Scientist: The target is a polyhydroxyalkanoic acid system family protein from Sphingomonadales.

Target sequence: MEITVPHDLGRAEAKRQLEAGLPKLEQHIPGGGSLTSNFVSDDMLQLEINAMGQRIPVAIRIEDDRLDAEVSVPVFLKMMRGQIADFVKVSAEKMLQKP

Starting antibody Fv: VH: EVKLVESGGGLVQPGGSLTLSCATSGFTFSDYYMYWVRQTPEKRLEWVAYINDDGSPAYYSDAVKGRFTISRDNAKNTLFLQMSRLKSEDTAVYYCARLSETFLDYWGQGTSVTVSS VL: DVVMTQTPLSLPVSLGDQASISCRSSQSDYHLSLLSILHWYLQKPGQSPKLLIYKVSNRASGVPDRFSGSGSGTDFTLKISRVEAEDLGVYFCSQVNIFYGFTFGGGTKLEIK

The two are predicted to dock like this:
């Protein structure tokens, strides 16, 4: 499942804002779930959302004018794909917004 | 026809133990997460525990953590709830229920547990 | 912790009346609420609960079209356009949130006045 989040920051600034925003996003997740993150490269962010005994991998490619996210929704959560997509999109938008 | 049949309820003293069973038929039991939900004498519904399709992991409400254990035997199509250190507030009708996506689409008829001295 | 508040607790009606039942979530965070789904169950007298409405507005199999659900965010409504005797019982809303788990509302008893 693929999500595009437009921005006008360029790769370096987008990465910097994601780095700054991820700790706040992780703290926002209630105790019944978790989120972990890892930058695989300067343009690839791997996230893992854990909830309801399921792993939800999210791969985010950082481009100059957008983020391209790929969300792997497990079969158990199939009917929540749209809601998970909306959550990921809003999460990314919040991390890229300037204060 | 999907059927869920709870058993093992009864009268027990505080601090006692009881094991509930739920016999299932009419569906592939091993494909589904299963729940225990209880209804208090005041008729409020409270989730108790749920277990994924292969038996691990299991999840518990705060009211029962450390006292109750949910388990399943997929070969016998049976769900279990082991209850220990029972309290008066555990008095309820206990339902087993099948999770379909995010809703409980089939419920059993319930088994009554009374914790009283 | 999320609390689901149902109003009214008791709803006396005449047969043929419209009935409206509200369910409100204490979860006000828009971001986390994106991961919430609301369902409705009906428990008829002497029976176990049965699924009535799933995912806010979808009728379960065999549920008449006089039942409709609506709402978003924290506020949800179940409507019955013309109450029939078979509709009597206790209505429960249930929120499932991927992080917070499962909660039930306190119930609304639909009864003939």

Colleague: Structures and gains or losses in binding are all computed here, not measured.

Scientist: Numbering each chain sequentially, light-chain L35 in CDR-L1 rests against the target's helical I84 and F87. Would L35G be predicted to help or hurt?

Colleague: Hurt, badly. No reliable bound arrangement emerges. Glycine removes a hydrophobic side chain and may also loosen the loop.

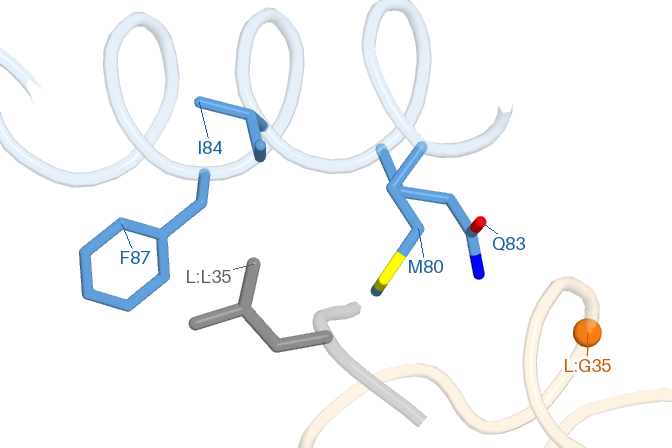
Light-chain L35G overlaid on the earlier pose near target I84 and F87, with the old side chain gray, the new orange and target residues blue. In every panel, a dashed line is a polar contact in that particular model; some don't hold up in repeat predictions, and the text doesn't count them.

Scientist: Light-chain H31 touches target H28, F87, V90, S91 and K94, hydrogen-bonding to S91. Does the H31N variant lose predicted affinity?

Colleague: Yes. Asparagine reaches only target K94. It hydrogen-bonds there, but that apparently cannot replace the ring's broad coverage.

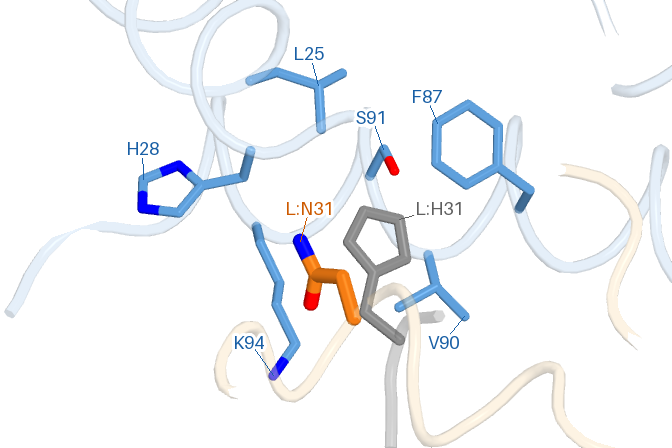
Light-chain H31N with target H28, F87, V90, S91 and K94.

Scientist: Light-chain L32 lies against target H28 and P30. With L32S, would the modelled complex be more or less stable?

Colleague: Much less stable. Serine, probably too small and polar, makes no lasting contact. Hydrogen bonds from light-chain D29 to target H28 and heavy-chain Y59 to target G53 also disappear.

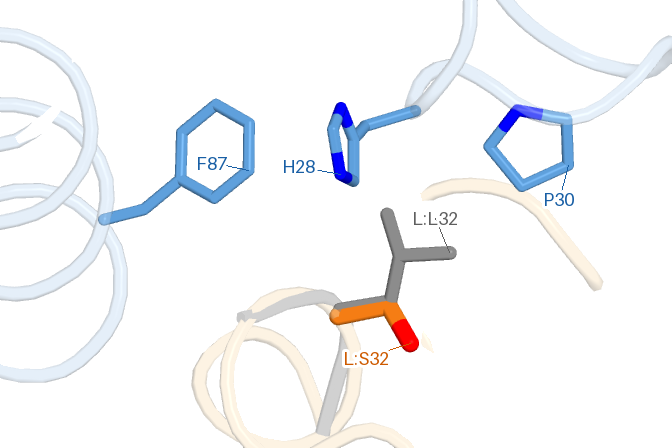
Light-chain L32S with target H28, P30 and F87.

Scientist: Say we put in light-chain L32Y instead. Predicted gain, loss or no real change?

Colleague: Loss. Tyrosine meets target P30 and F87 and hydrogen-bonds to H28's backbone, but those same two hydrogen bonds go, as does light-chain H31's contact with H28. It may unsettle its neighbours.

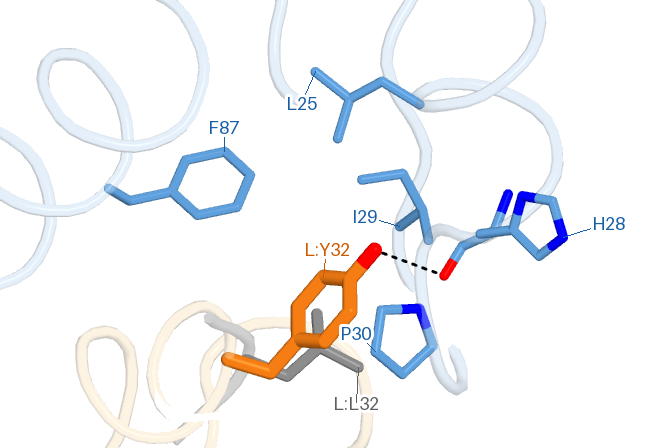
Light-chain L32Y with target H28, P30 and F87.

Scientist: Light-chain L34 touches target D86 and V90, along the helix H31 covers. Would light-chain H31L/L34I help or hurt in the model?

Colleague: Neither, really, so the incumbent stays. L31 covers target F87, V90 and S91 without the hydrogen bond, while I34 adds F87. Nonpolar contact may compensate, though the swaps' effects can't be separated.

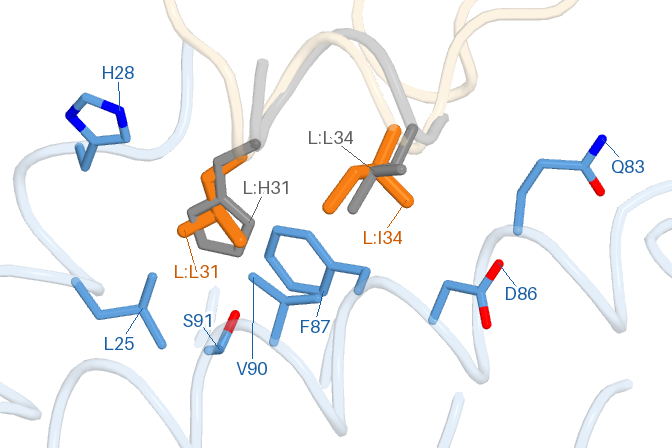
Light-chain H31L/L34I with target D86, F87, V90 and S91.

Scientist: Heavy-chain Y33 in CDR-H1 hydrogen-bonds to target Q54 and touches F76. Does Y33L, together with light-chain L32I beside target H28 and P30, lose computed affinity?

Colleague: No, it is preserved, and the incumbent stays. Heavy-chain L33 keeps target F76, and light-chain I32 keeps H28 and P30. Hydrophobic coverage seems sufficient without the Q54 bond.

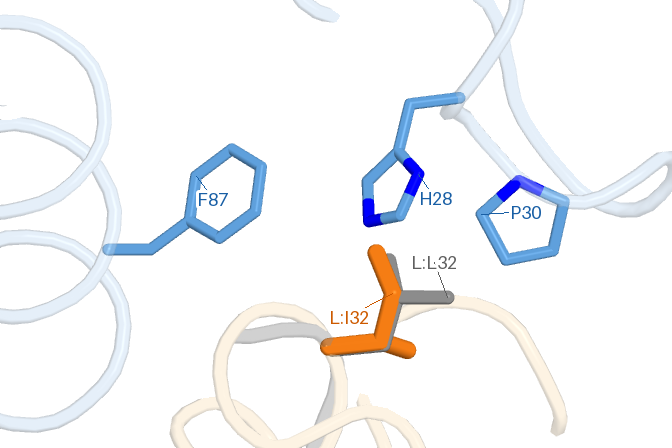
Light-chain L32I with target H28, P30 and F87.

Scientist: Heavy-chain L99 in CDR-H3 has no consistent target contact. Would L99D make the predicted complex more or less stable?

Colleague: More stable, and it becomes the incumbent. Aspartate touches target F76, heavy-chain E101 gains target K78, and light-chain I37 shifts from target Q83 to M79. Aspartate is an odd partner for phenylalanine, so the benefit may come from repositioning the loop.

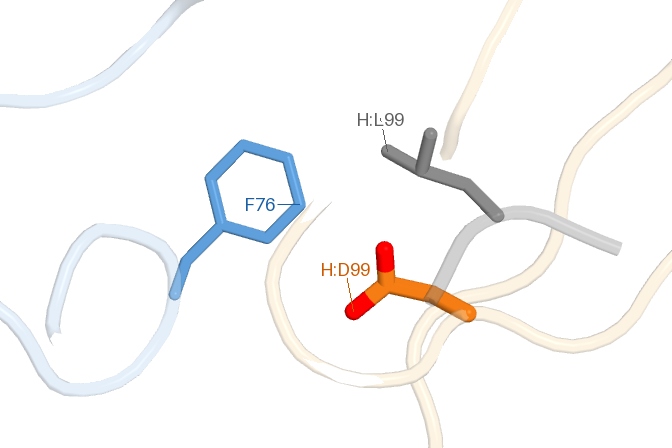
Heavy-chain L99D with target F76.

Scientist: Heavy-chain Y33 now touches only target F76. Say we introduced Y33E. Expected gain, loss or no real change?

Colleague: Loss. Glutamate still reaches F76, but heavy-chain D99 loses it, and light-chain Y54 loses target M79. Another negative charge beside that nonpolar ring is probably unwelcome.

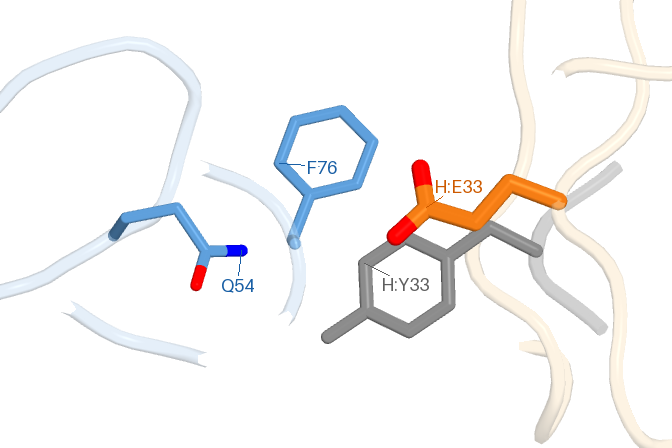
Heavy-chain Y33E with target Q54 and F76.

Scientist: Light-chain I98 in CDR-L3 sits against target A51, M80 and I84. Would I98N be expected to help or hurt?

Colleague: Hurt, severely, leaving no trustworthy docking. A polar amide likely finds no hydrogen-bond partner among those greasy side chains.

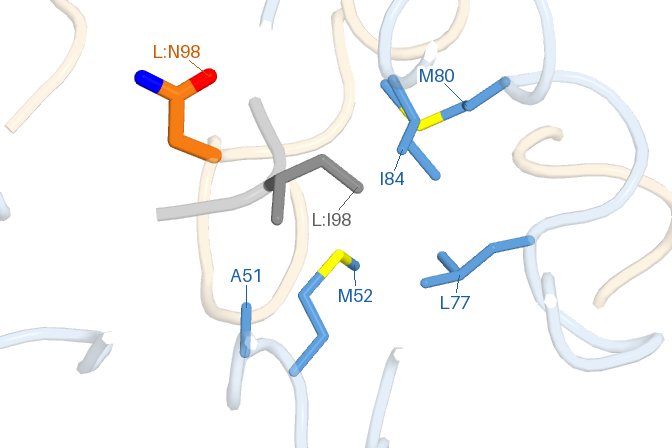
Light-chain I98N overlaid on the earlier pose near target A51, M80 and I84.

Scientist: Heavy-chain E101 lies along target K78 and M79. Does E101W lose predicted affinity?

Colleague: Yes, a great deal, and its placement is uncertain. Tryptophan may be too bulky, and it removes a negative charge near the target's lysine.

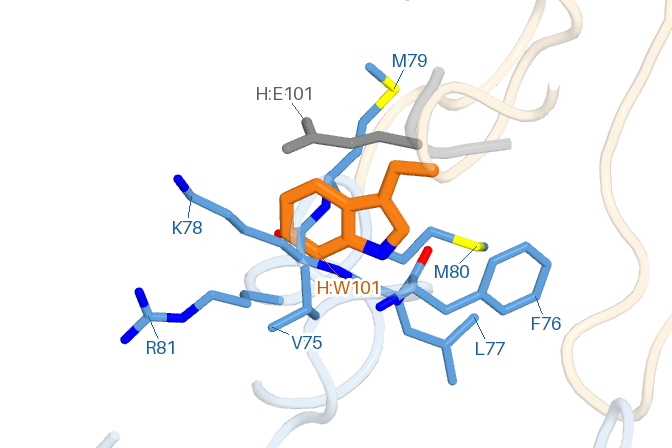
Heavy-chain E101W overlaid on the earlier pose near target F76, K78 and M79.

Scientist: Next door, heavy-chain T102 touches target M80. With T102V, is the modelled complex more or less stable?

Colleague: More stable, so it joins L99D in the incumbent. Valine keeps target M80 and adds L77. Trading hydroxyl for methyl at nearly the same size plausibly suits this hydrophobic loop.

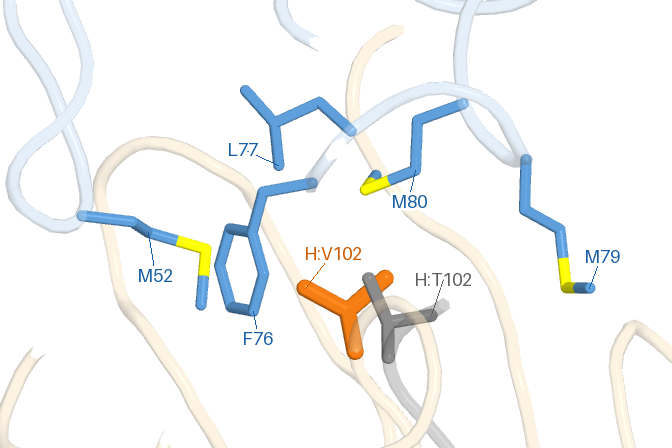
Heavy-chain T102V with target L77 and M80.

Scientist: Heavy-chain Y59 in CDR-H2 touches target M52 and G53. Say we combined Y59Q with light-chain I98L, at that A51, M80 and I84 patch. Predicted gain, loss or no real change?

Colleague: Gain, and both are carried forward. Heavy-chain Q59 keeps the tyrosine's partners, while light-chain L98 meets target A51, M52, I56 and L77. Leucine's branching may fit better, but neither swap can be credited alone.

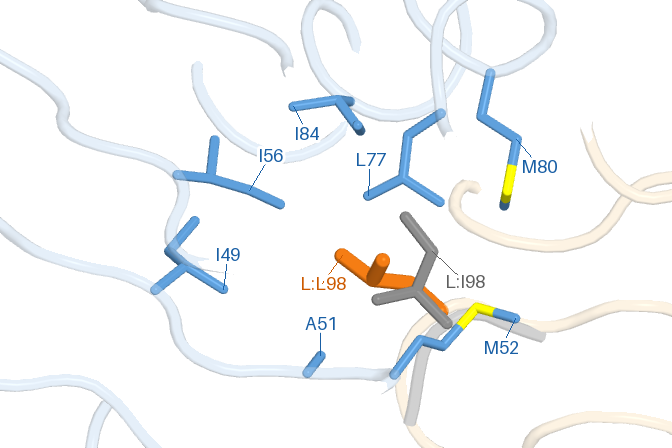
Light-chain I98L with target A51, M52, I56 and L77.

Scientist: Light-chain D29 hydrogen-bonds to target H28. Would D29E help or hurt predicted binding?

Colleague: Hurt. Glutamate holds no steady contact, and light-chain H31 loses target F87. The charge is unchanged, so the extra length probably misplaces the carboxylate.

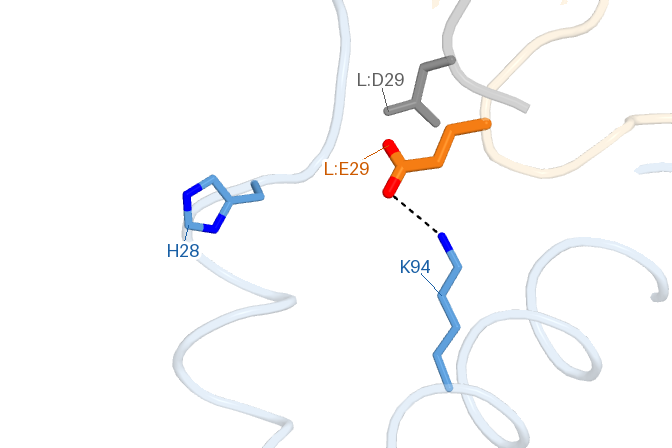
Light-chain D29E with target H28 and K94.

Scientist: Heavy-chain Q59 touches target M52 and G53, and heavy-chain E101 touches K78 and M79. Does Q59N/E101W lose modelled affinity?

Colleague: Yes, heavily. The shorter N59 falls out of contact. W101 spreads over target V75, F76, K78 and M79, but light-chain K55 loses its hydrogen bond to M79's backbone. Tryptophan is suspect from its earlier trial, though asparagine may contribute.

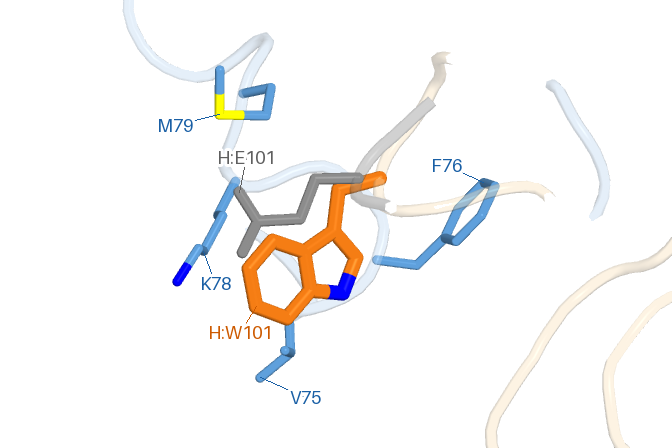
Heavy-chain E101W with target V75, F76, K78 and M79.

Scientist: Light-chain L32 still meets target H28 and P30. Would L32F make the computed complex more or less stable?

Colleague: About equally stable, so leucine stays. Phenylalanine adds target I29 and F87 without evident benefit. A ring can fit, hinting that tyrosine's hydroxyl was the trouble, although the incumbent has since changed.

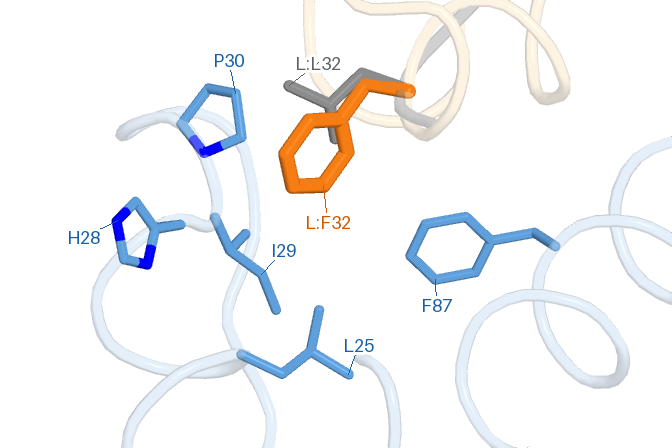
Light-chain L32F with target H28, I29, P30 and F87.

Scientist: In this incumbent, heavy-chain Y33 hydrogen-bonds to target Q54 and touches F76. Say we used Y33F. Predicted gain, loss or no real change?

Colleague: No real change, and tyrosine stays. Phenylalanine touches both residues, again suggesting the hydrogen bond is dispensable.

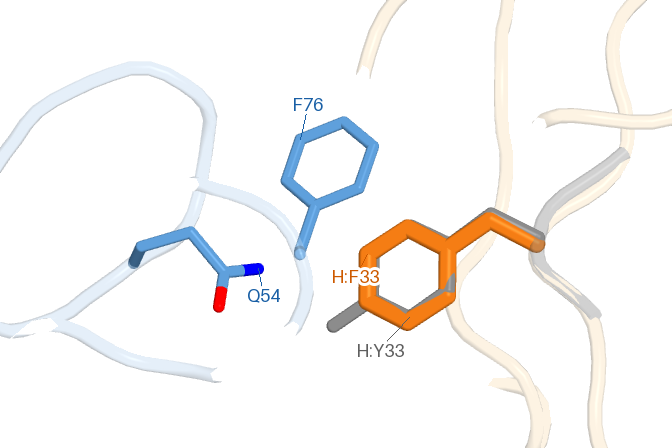
Heavy-chain Y33F with target Q54 and F76.

Scientist: Light-chain L34 rests on target D86 and V90, while light-chain S36 just grazes Q83. Would L34K/S36K help or hurt in the model?

Colleague: Hurt, greatly. K34 only brushes target Q83, forming no salt bridge with D86, and K36 skims M80 and Q83. Lost nonpolar packing or the added charges could be responsible.

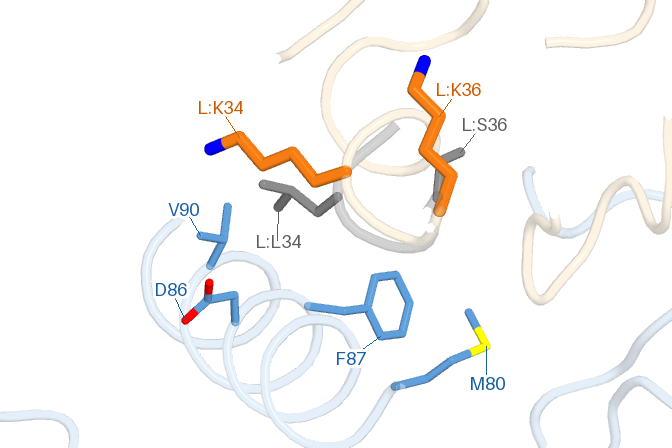
Light-chain L34K/S36K with target M80, D86, F87 and V90.

Scientist: Heavy-chain V102 now contacts target F76 and M80. Does V102M lose predicted affinity?

Colleague: Yes. Methionine reaches target M52, L77 and M80, but heavy-chain Q59 loses M52 and G53, and heavy-chain Y50 loses F76. The longer side chain may nudge the target out of place.

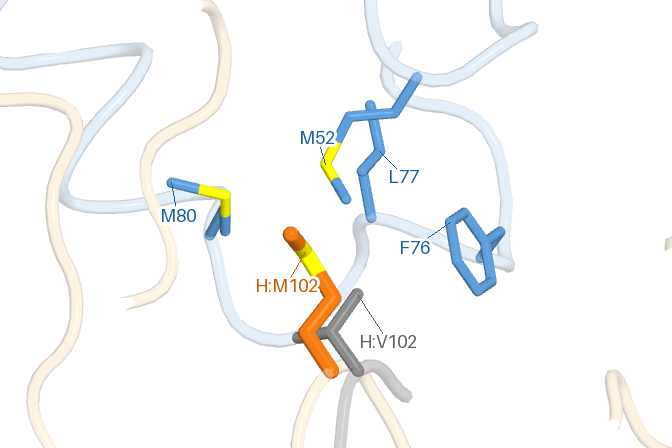
Heavy-chain V102M with target M52, F76, L77 and M80.

Scientist: Which design comes out best overall?

Colleague: The one with heavy-chain Y59Q/L99D/T102V and light-chain I98L. It is predicted to bind far better than the start, with a confidently modelled interface.

Final sequence: VH: EVKLVESGGGLVQPGGSLTLSCATSGFTFSDYYMYWVRQTPEKRLEWVAYINDDGSPAQYSDAVKGRFTISRDNAKNTLFLQMSRLKSEDTAVYYCARDSEVFLDYWGQGTSVTVSS VL: DVVMTQTPLSLPVSLGDQASISCRSSQSDYHLSLLSILHWYLQKPGQSPKLLIYKVSNRASGVPDRFSGSGSGTDFTLKISRVEAEDLGVYFCSQVNLFYGFTFGGGTKLEIK

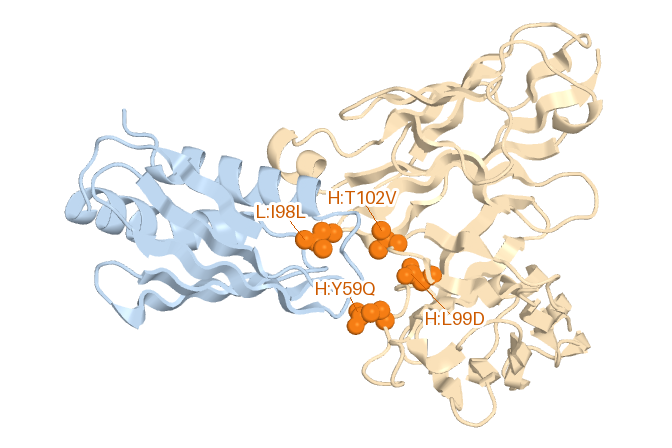
The final complex, with the target pale blue, the binder pale orange and side chains that differ from the start as orange spheres.

Scientist: So what does this target want from a binder?

Colleague: The predictions favor well-fitted hydrophobic side chains. In the light-chain, that means leucine at 35 against target I84 and F87, leucine or phenylalanine at 32 beside P30, and aliphatic residues at 34 near V90 and 98 near A51. Light-chain H31 covers the target helix, and F99 has broad contacts but was never varied.

In the heavy-chain, they favor compact valine at 102 against target M80 and a largely nonpolar residue at 33 against F76. Acids suit particular spots: heavy-chain D99, heavy-chain E101 near target K78, and light-chain D29 at target H28.

They disfavor small or polar replacements at the hydrophobic anchors, paired lysines at light-chain 34 and 36, and extra bulk at heavy-chain 101 or 102. New contacts offer no assurance of better predicted binding, especially when neighbours lose theirs.